Interviewer: The target is an SDR family NAD(P)-dependent oxidoreductase from Yersinia pestis.

Target sequence: MNDHKKRPDLEKRPDLEKQSYPEKQSLSGKRALVTGAGQGIGAAIAEGLAATGAEVICTDISRERAAATAQALNAKGYNVRAEGLDVTDSAAIDALAAALPPLDVLG

Starting minibinder: SEERRRVRRMLRAYLRIARAQGSDRMSAWVSQPLPDGRIRAMKLDFRRGRIVFDAILTEDEFFAALQ

Here is the predicted structure of the unmutated complex.
Amino acid sequence: MNDHKKRPDLEKRPDLEKQSYPEKQSLSGKRALVTGAGQGIGAAIAEGLAATGAEVICTDISRERAAATAQALNAKGYNVRAEGLDVTDSAAIDALAAALPPLDVLG
Amino acid sequence: SEERRRVRRMLRAYLRIARAQGSDRMSAWVSQPLPDGRIRAMKLDFRRGRIVFDAILTEDEFFAALQ
Repeated sequence: MNDHKKRPDLEKRPDLEKQSYPEKQSLSGKRALVTGAGQGIGAAIAEGLAATGAEVICTDISRERAAATAQALNAKGYNVRAEGLDVTDSAAIDALAAALPPLDVLG
Repeated sequence: SEERRRVRRMLRAYLRIARAQGSDRMSAWVSQPLPDGRIRAMKLDFRRGRIVFDAILTEDEFFAALQ
């Protein structure tokens, strides 16, 4: 390989001298959809994205759980909405994706 | 394993969302929490239809990598 830059996808850590940590970036003006956002790591992802300025669509197979996450995050001043979504239901995926404005991040 | 099945479900859903949106510009990540509190993070490349980044990250590193 004659290119000095290695692909980060095969290495666990970038070179420390080159600011090896991924830089946090503002996601203001970006829109994210998070699956499984009603609990667990999905809820944490939704909060992390919202805290960086993203509009977040929380989805969960339980619409009620997604709504609870969204309500909690909106109480913190974030911009979050909720949808029920079963990720195994292709028609539901198509319908939701078509109804939403352009997405920038999926998580 | 249940974790492998979960990753496959999320991959299929994300590819379908990208197709329905008519875009392959999205940043899409599948995450798998580990018992030690770190995250196995897998970034999807919609054009290649495969994972192009697969690493174990701290929570802070993972949230910084989301775009």

All structures and binding effects here are computed, not measured.

The first candidate is Y14W+A64L+L66F. Binder Y14 lies against target T35, L106 and G107, hydrogen-bonding to T35 and the G107 backbone, while A64 and L66 touch target P22 and L49, respectively. Does this variant weaken or strengthen the association?

Designer: It greatly weakens the predicted association. No reliable bound arrangement emerges, so contacts cannot show which mutation is responsible. The starting design remains the incumbent, our best so far and the base for further mutations.

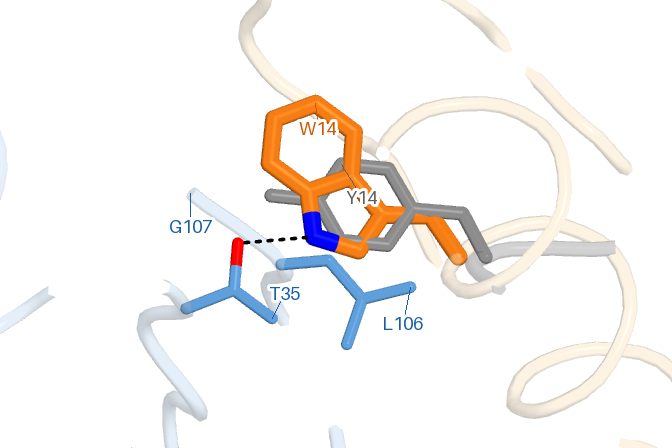
Y14W is shown with the old side chain gray, the new one orange, and target T35, L106 and G107 blue. Here and below, any dashes link polar atoms that lie close in one sampled model; the text follows the consensus of the predictions, so the two can differ.

Interviewer: Binder R16 rests on target S90, I93 and D94, with a hydrogen bond to the S90 backbone and a salt bridge to D94. A20 grazes target D94 and A97. Does R16N+A20S weaken the interaction?

Designer: Yes, severely in the prediction, and the binder's placement is again uncertain. Short, neutral asparagine probably cannot replace arginine's reach and charge, though A20S may contribute.

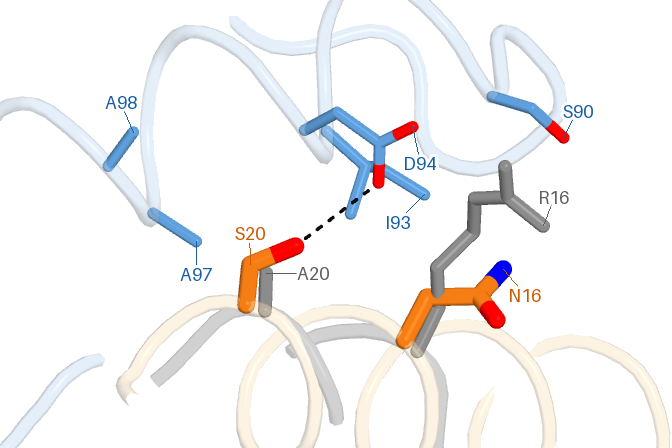
R16N+A20S appears beside target S90, I93, D94, A97 and A98.

Interviewer: Binder A28 touches target L106, while E61 has no stable partner. What does A28I+E61L do to binding?

Designer: It weakens predicted binding. I28 still meets target L106, and L61 brushes target L16. The binder shifts and R16 loses its hydrogen bond to target S90, perhaps because the bulkier strand residue changes the fit.

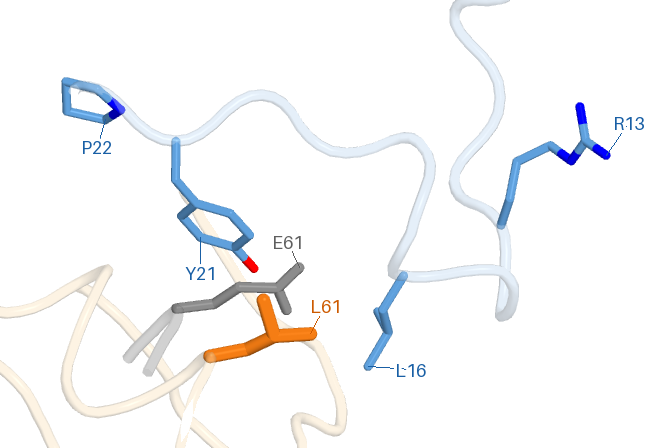
E61L appears with target R13, L16, Y21 and P22.

Interviewer: M10, in the binder's first helix, skims target T35, and loop residue M26 contacts target L103, D104 and L106. Does M10L+M26I weaken or strengthen the association?

Designer: It strengthens the modelled association, making this the incumbent. L10 reaches target V87, I26 fits against target L103, V105 and L106, and I17 gains target A97. Branched side chains may suit these hydrophobic surfaces, but neither mutation can be credited alone.

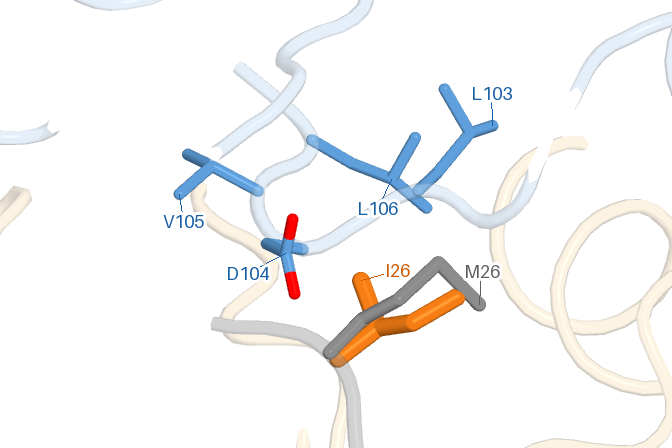
M26I is shown against target L103, D104, V105 and L106.

Interviewer: Binder Y14 hydrogen-bonds to target T35 and G107, loop residue F46 grazes target L106, and A65 makes no lasting contact. Does Y14F+F46L+A65E weaken the interaction?

Designer: No, the predicted interaction tightens, and all three carry forward. F14 keeps the packing against target T35, L106 and G107, suggesting the hydroxyl is dispensable. L46 and E65 remain marginal to the interface. Binder L10, F63 and Q67 gain target T35, G48 and T52, respectively, which may outweigh R16 losing its hydrogen bond to target S90.

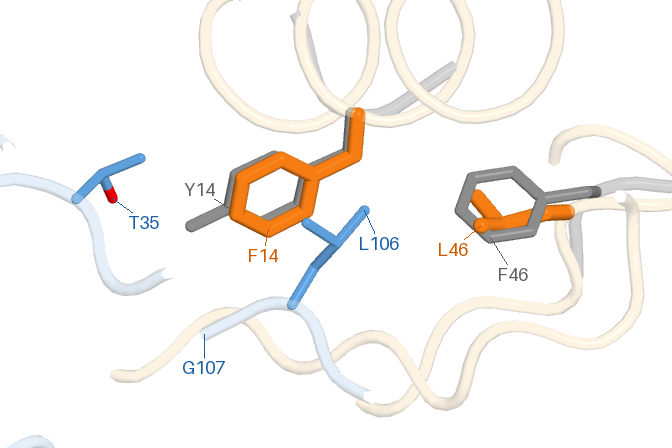
Y14F and F46L appear with target T35, L106 and G107.

Interviewer: Binder F14 covers that patch, and nearby I17 touches target I93, A97 and L106. What does F14R+I17L do to binding?

Designer: Computed binding falls sharply. R14 restores the hydrogen bonds tyrosine made but stops packing against target T35, L17 loses target A97, and the binder moves. Placing a charge on this largely nonpolar patch may cost more than those bonds repay.

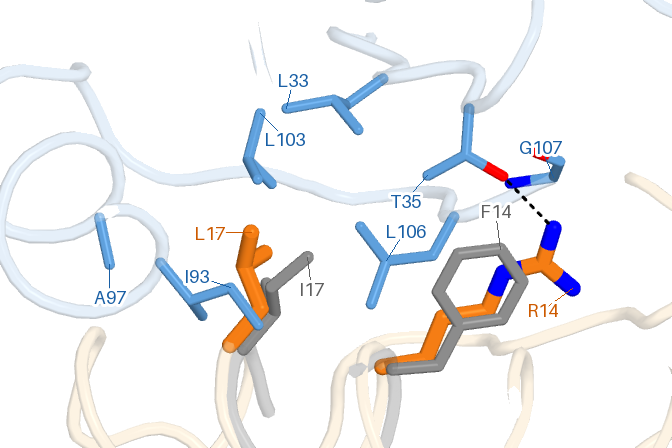
F14R+I17L appears among target L33, T35, I93, A97, L103, L106 and G107.

Interviewer: Binder R9 leans on target T88, and I26 now spans target L103 through L106. Is the association weaker or stronger with R9Q+I26V?

Designer: Weaker, by the prediction. Q9 only skims target V87 and T88, and V26 retains just target L106. Both replacements seem too short to preserve the packing.

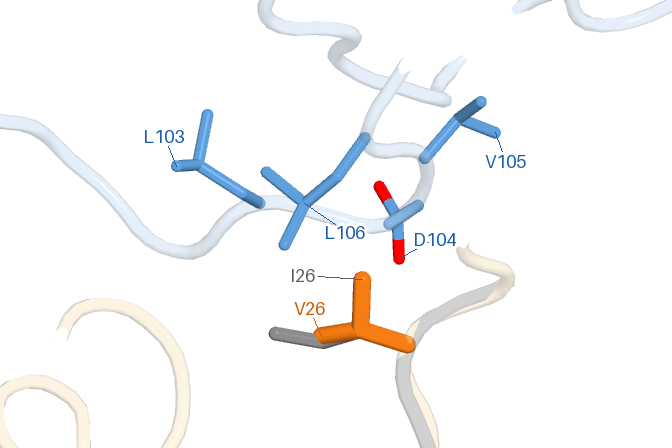
I26V appears by target L103 through L106, with the old binder overlaid on the new pose.

Interviewer: In the binder's strands, P33 touches target I41 and F53 has no regular target partner. Does P33E+F53T weaken the interaction?

Designer: No, the predicted interaction is essentially unaffected, so the incumbent stays. E33 still meets target I41, plausibly through its nonpolar stem, and T53 stays off the interface.

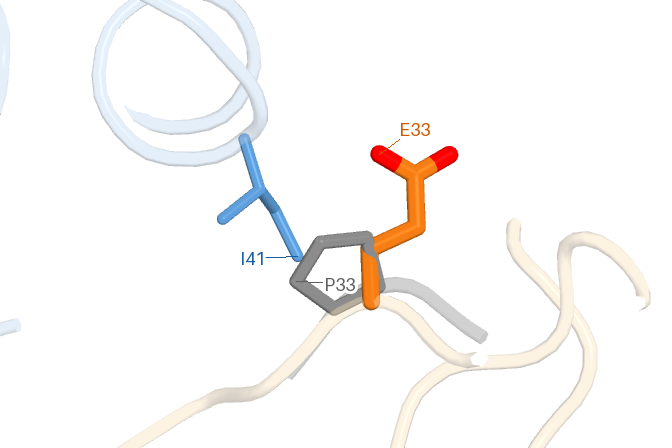
P33E is shown beside target I41.

Interviewer: The binder's first strand pairs backbone to backbone with the target, S27 with target D104 and L106, and W29 with L106. What does S27T+W29Y do to binding?

Designer: It weakens modelled binding. Those backbone hydrogen bonds all persist, and Q21 even gains packing against target A97, so the contacts don't explain the decline.

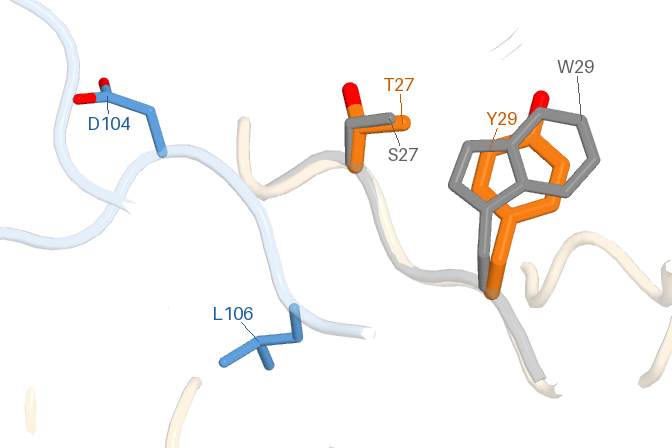
S27T+W29Y appears alongside target D104 and L106.

Interviewer: Binder F14 sits on target T35, L106 and G107, and L66 on target L49. Does F14I+L66K weaken or strengthen the association?

Designer: It is predicted to do neither, and the incumbent stands. I14 keeps target L106 and G107, while K66 meets target E17. As the binder shifts, its first helix loses some packing, but W29 and F62 gain target Y21, possibly compensating.

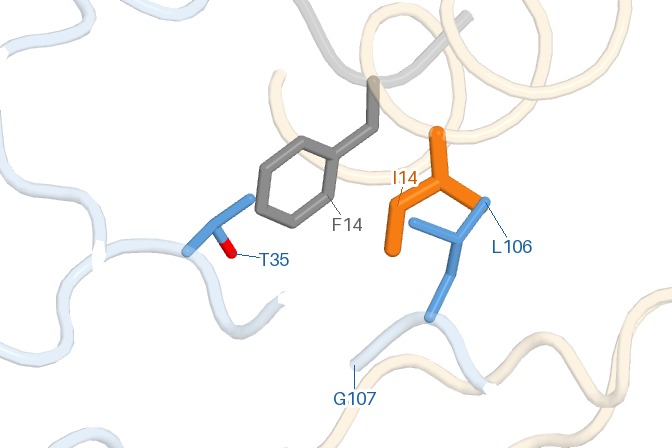
F14I is shown with target T35, L106 and G107.

Interviewer: Binder I26 lies along target L103 through L106. In the second helix, F62 touches target I45, and F63 target A44, I45 and G48. Does I26F+F62E+F63L weaken the interaction?

Designer: Yes, the computed loss is large. F26 misses target V105, E62 has no stable contact, and L63 merely brushes target G48. The binder shifts, and L66 leaves target L49. Stripping aromatic cover from that hydrophobic target helix is a likely contributor.

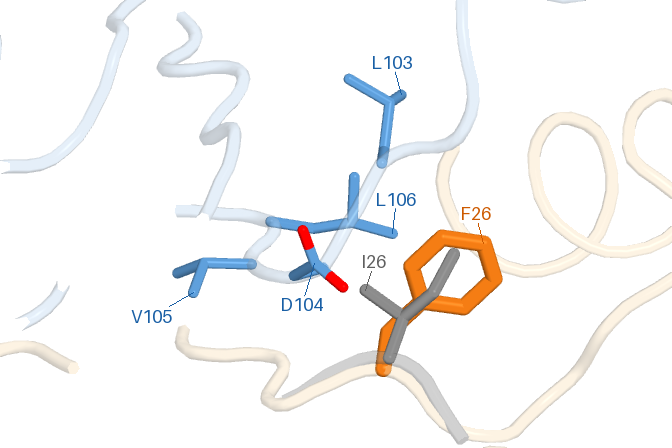
I26F appears against target L103, D104, V105 and L106.

Interviewer: Binder R16 forms the salt bridge with target D94, and I26's contacts include target D104 and V105. What does R16L+I26W do to binding?

Designer: Predicted binding becomes much weaker. L16 keeps target S90 and I93 but loses the bridge, and W26 touches only target L103 and L106. Both the missing charge and an awkwardly fitting ring could matter.

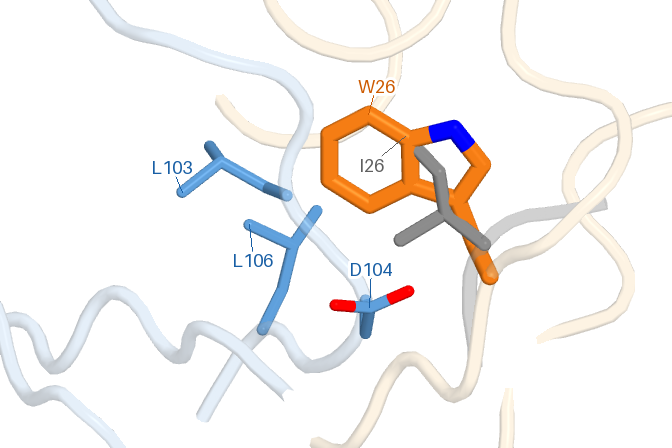
I26W appears by target L103, D104 and L106, with the old binder overlaid on the new pose.

Interviewer: Binder P33 rests on target I41, while E65 has no consistent partner. Does P33H+E65D loosen or tighten the association?

Designer: It loosens the modelled association. H33 hardly reaches target I41, D65 remains unengaged, and the binder shifts, with F63 losing target G48. Poorer packing along that target helix may be the cause.

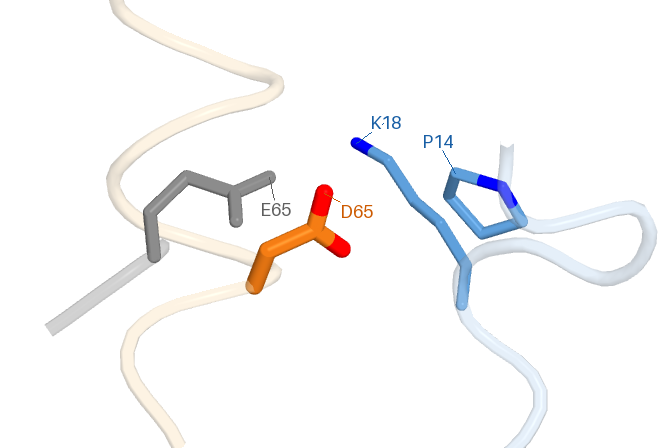
E65D is shown with target P14 and K18.

Interviewer: Binder R16 contacts target S90, I93 and D94, and L46 grazes target L106. Does R16H+L46F weaken the interaction?

Designer: Yes, it is expected to. H16 touches target I93 and hydrogen-bonds to D94, while F46 makes no persistent contact. Mostly neutral histidine probably substitutes poorly for a salt-bridging arginine, and L10 and I26 also lose some packing.

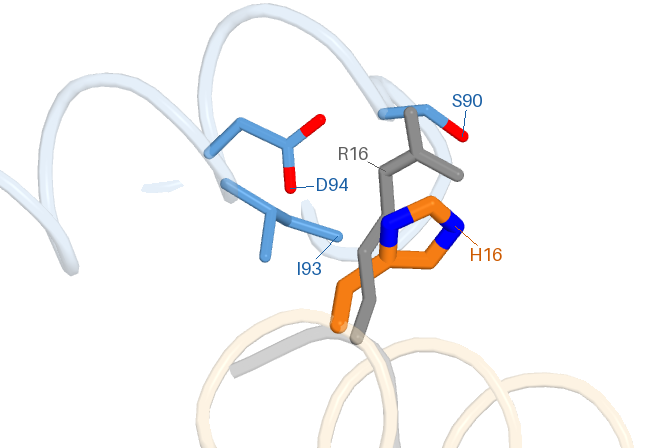
R16H appears beside target S90, I93 and D94.

Interviewer: Binder L10 meets target T35 and V87, and F63 covers target A44, I45 and G48. What does L10V+F63R do to binding?

Designer: It reduces predicted binding. V10 only skims target T35, and R63 finds no stable partner. Valine is probably too short, and arginine too polar for that surface.

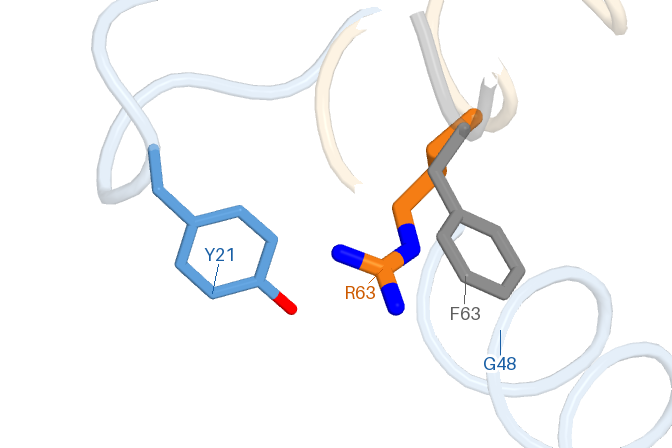
F63R appears with target Y21 and G48, with the old binder overlaid on the new pose.

Interviewer: Binder strand residues V30 and I56 have no sustained target contact. Does V30I+I56P weaken or strengthen the association?

Designer: It strengthens the predicted association, and this candidate becomes the incumbent. Neither new residue engages the target. F63 trades target A44 for L49, and Q67 loses target T52. An adjustment within the binder is possible, but the contacts give no clear explanation.

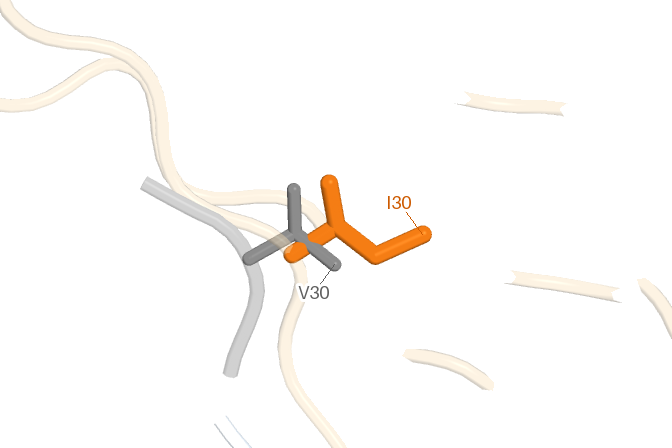
V30I is shown with no target residue close enough to draw.

Interviewer: Which design is best overall?

Designer: That incumbent, carrying M10L+Y14F+M26I+V30I+F46L+I56P+A65E. It is predicted to bind far better than the start, with a confidently modelled interface.

Final sequence: SEERRRVRRLLRAFLRIARAQGSDRISAWISQPLPDGRIRAMKLDLRRGRIVFDAPLTEDEFFAELQ

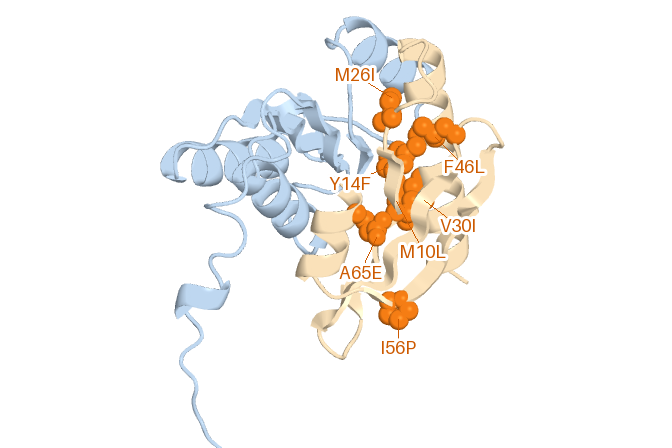
The final complex shows the target pale blue, the binder pale orange, and side chains changed from the start as orange spheres.

Interviewer: What does this target want from a binder?

Designer: The predictions favor fitted hydrophobic packing around target L106, with binder F14, I17, I26 and A28, and leucine at binder position 10 reaching target V87. They also favor aromatic F62 and F63 against the target helix bearing I45.

Polar anchors frame that packing. Binder R16 pairs with target D94, S27 and W29 bond to the target strand's backbone, and Q21, never mutated, hydrogen-bonds to the backbone of target A97, L100, P101 and L103.

Because mutations come in groups, individual preferences are inferences. Still, the predictions discourage replacing the binder's R16, putting charge at positions 14, 62 or 63, shrinking 10 or 26 to valine, or placing an aromatic ring at 26.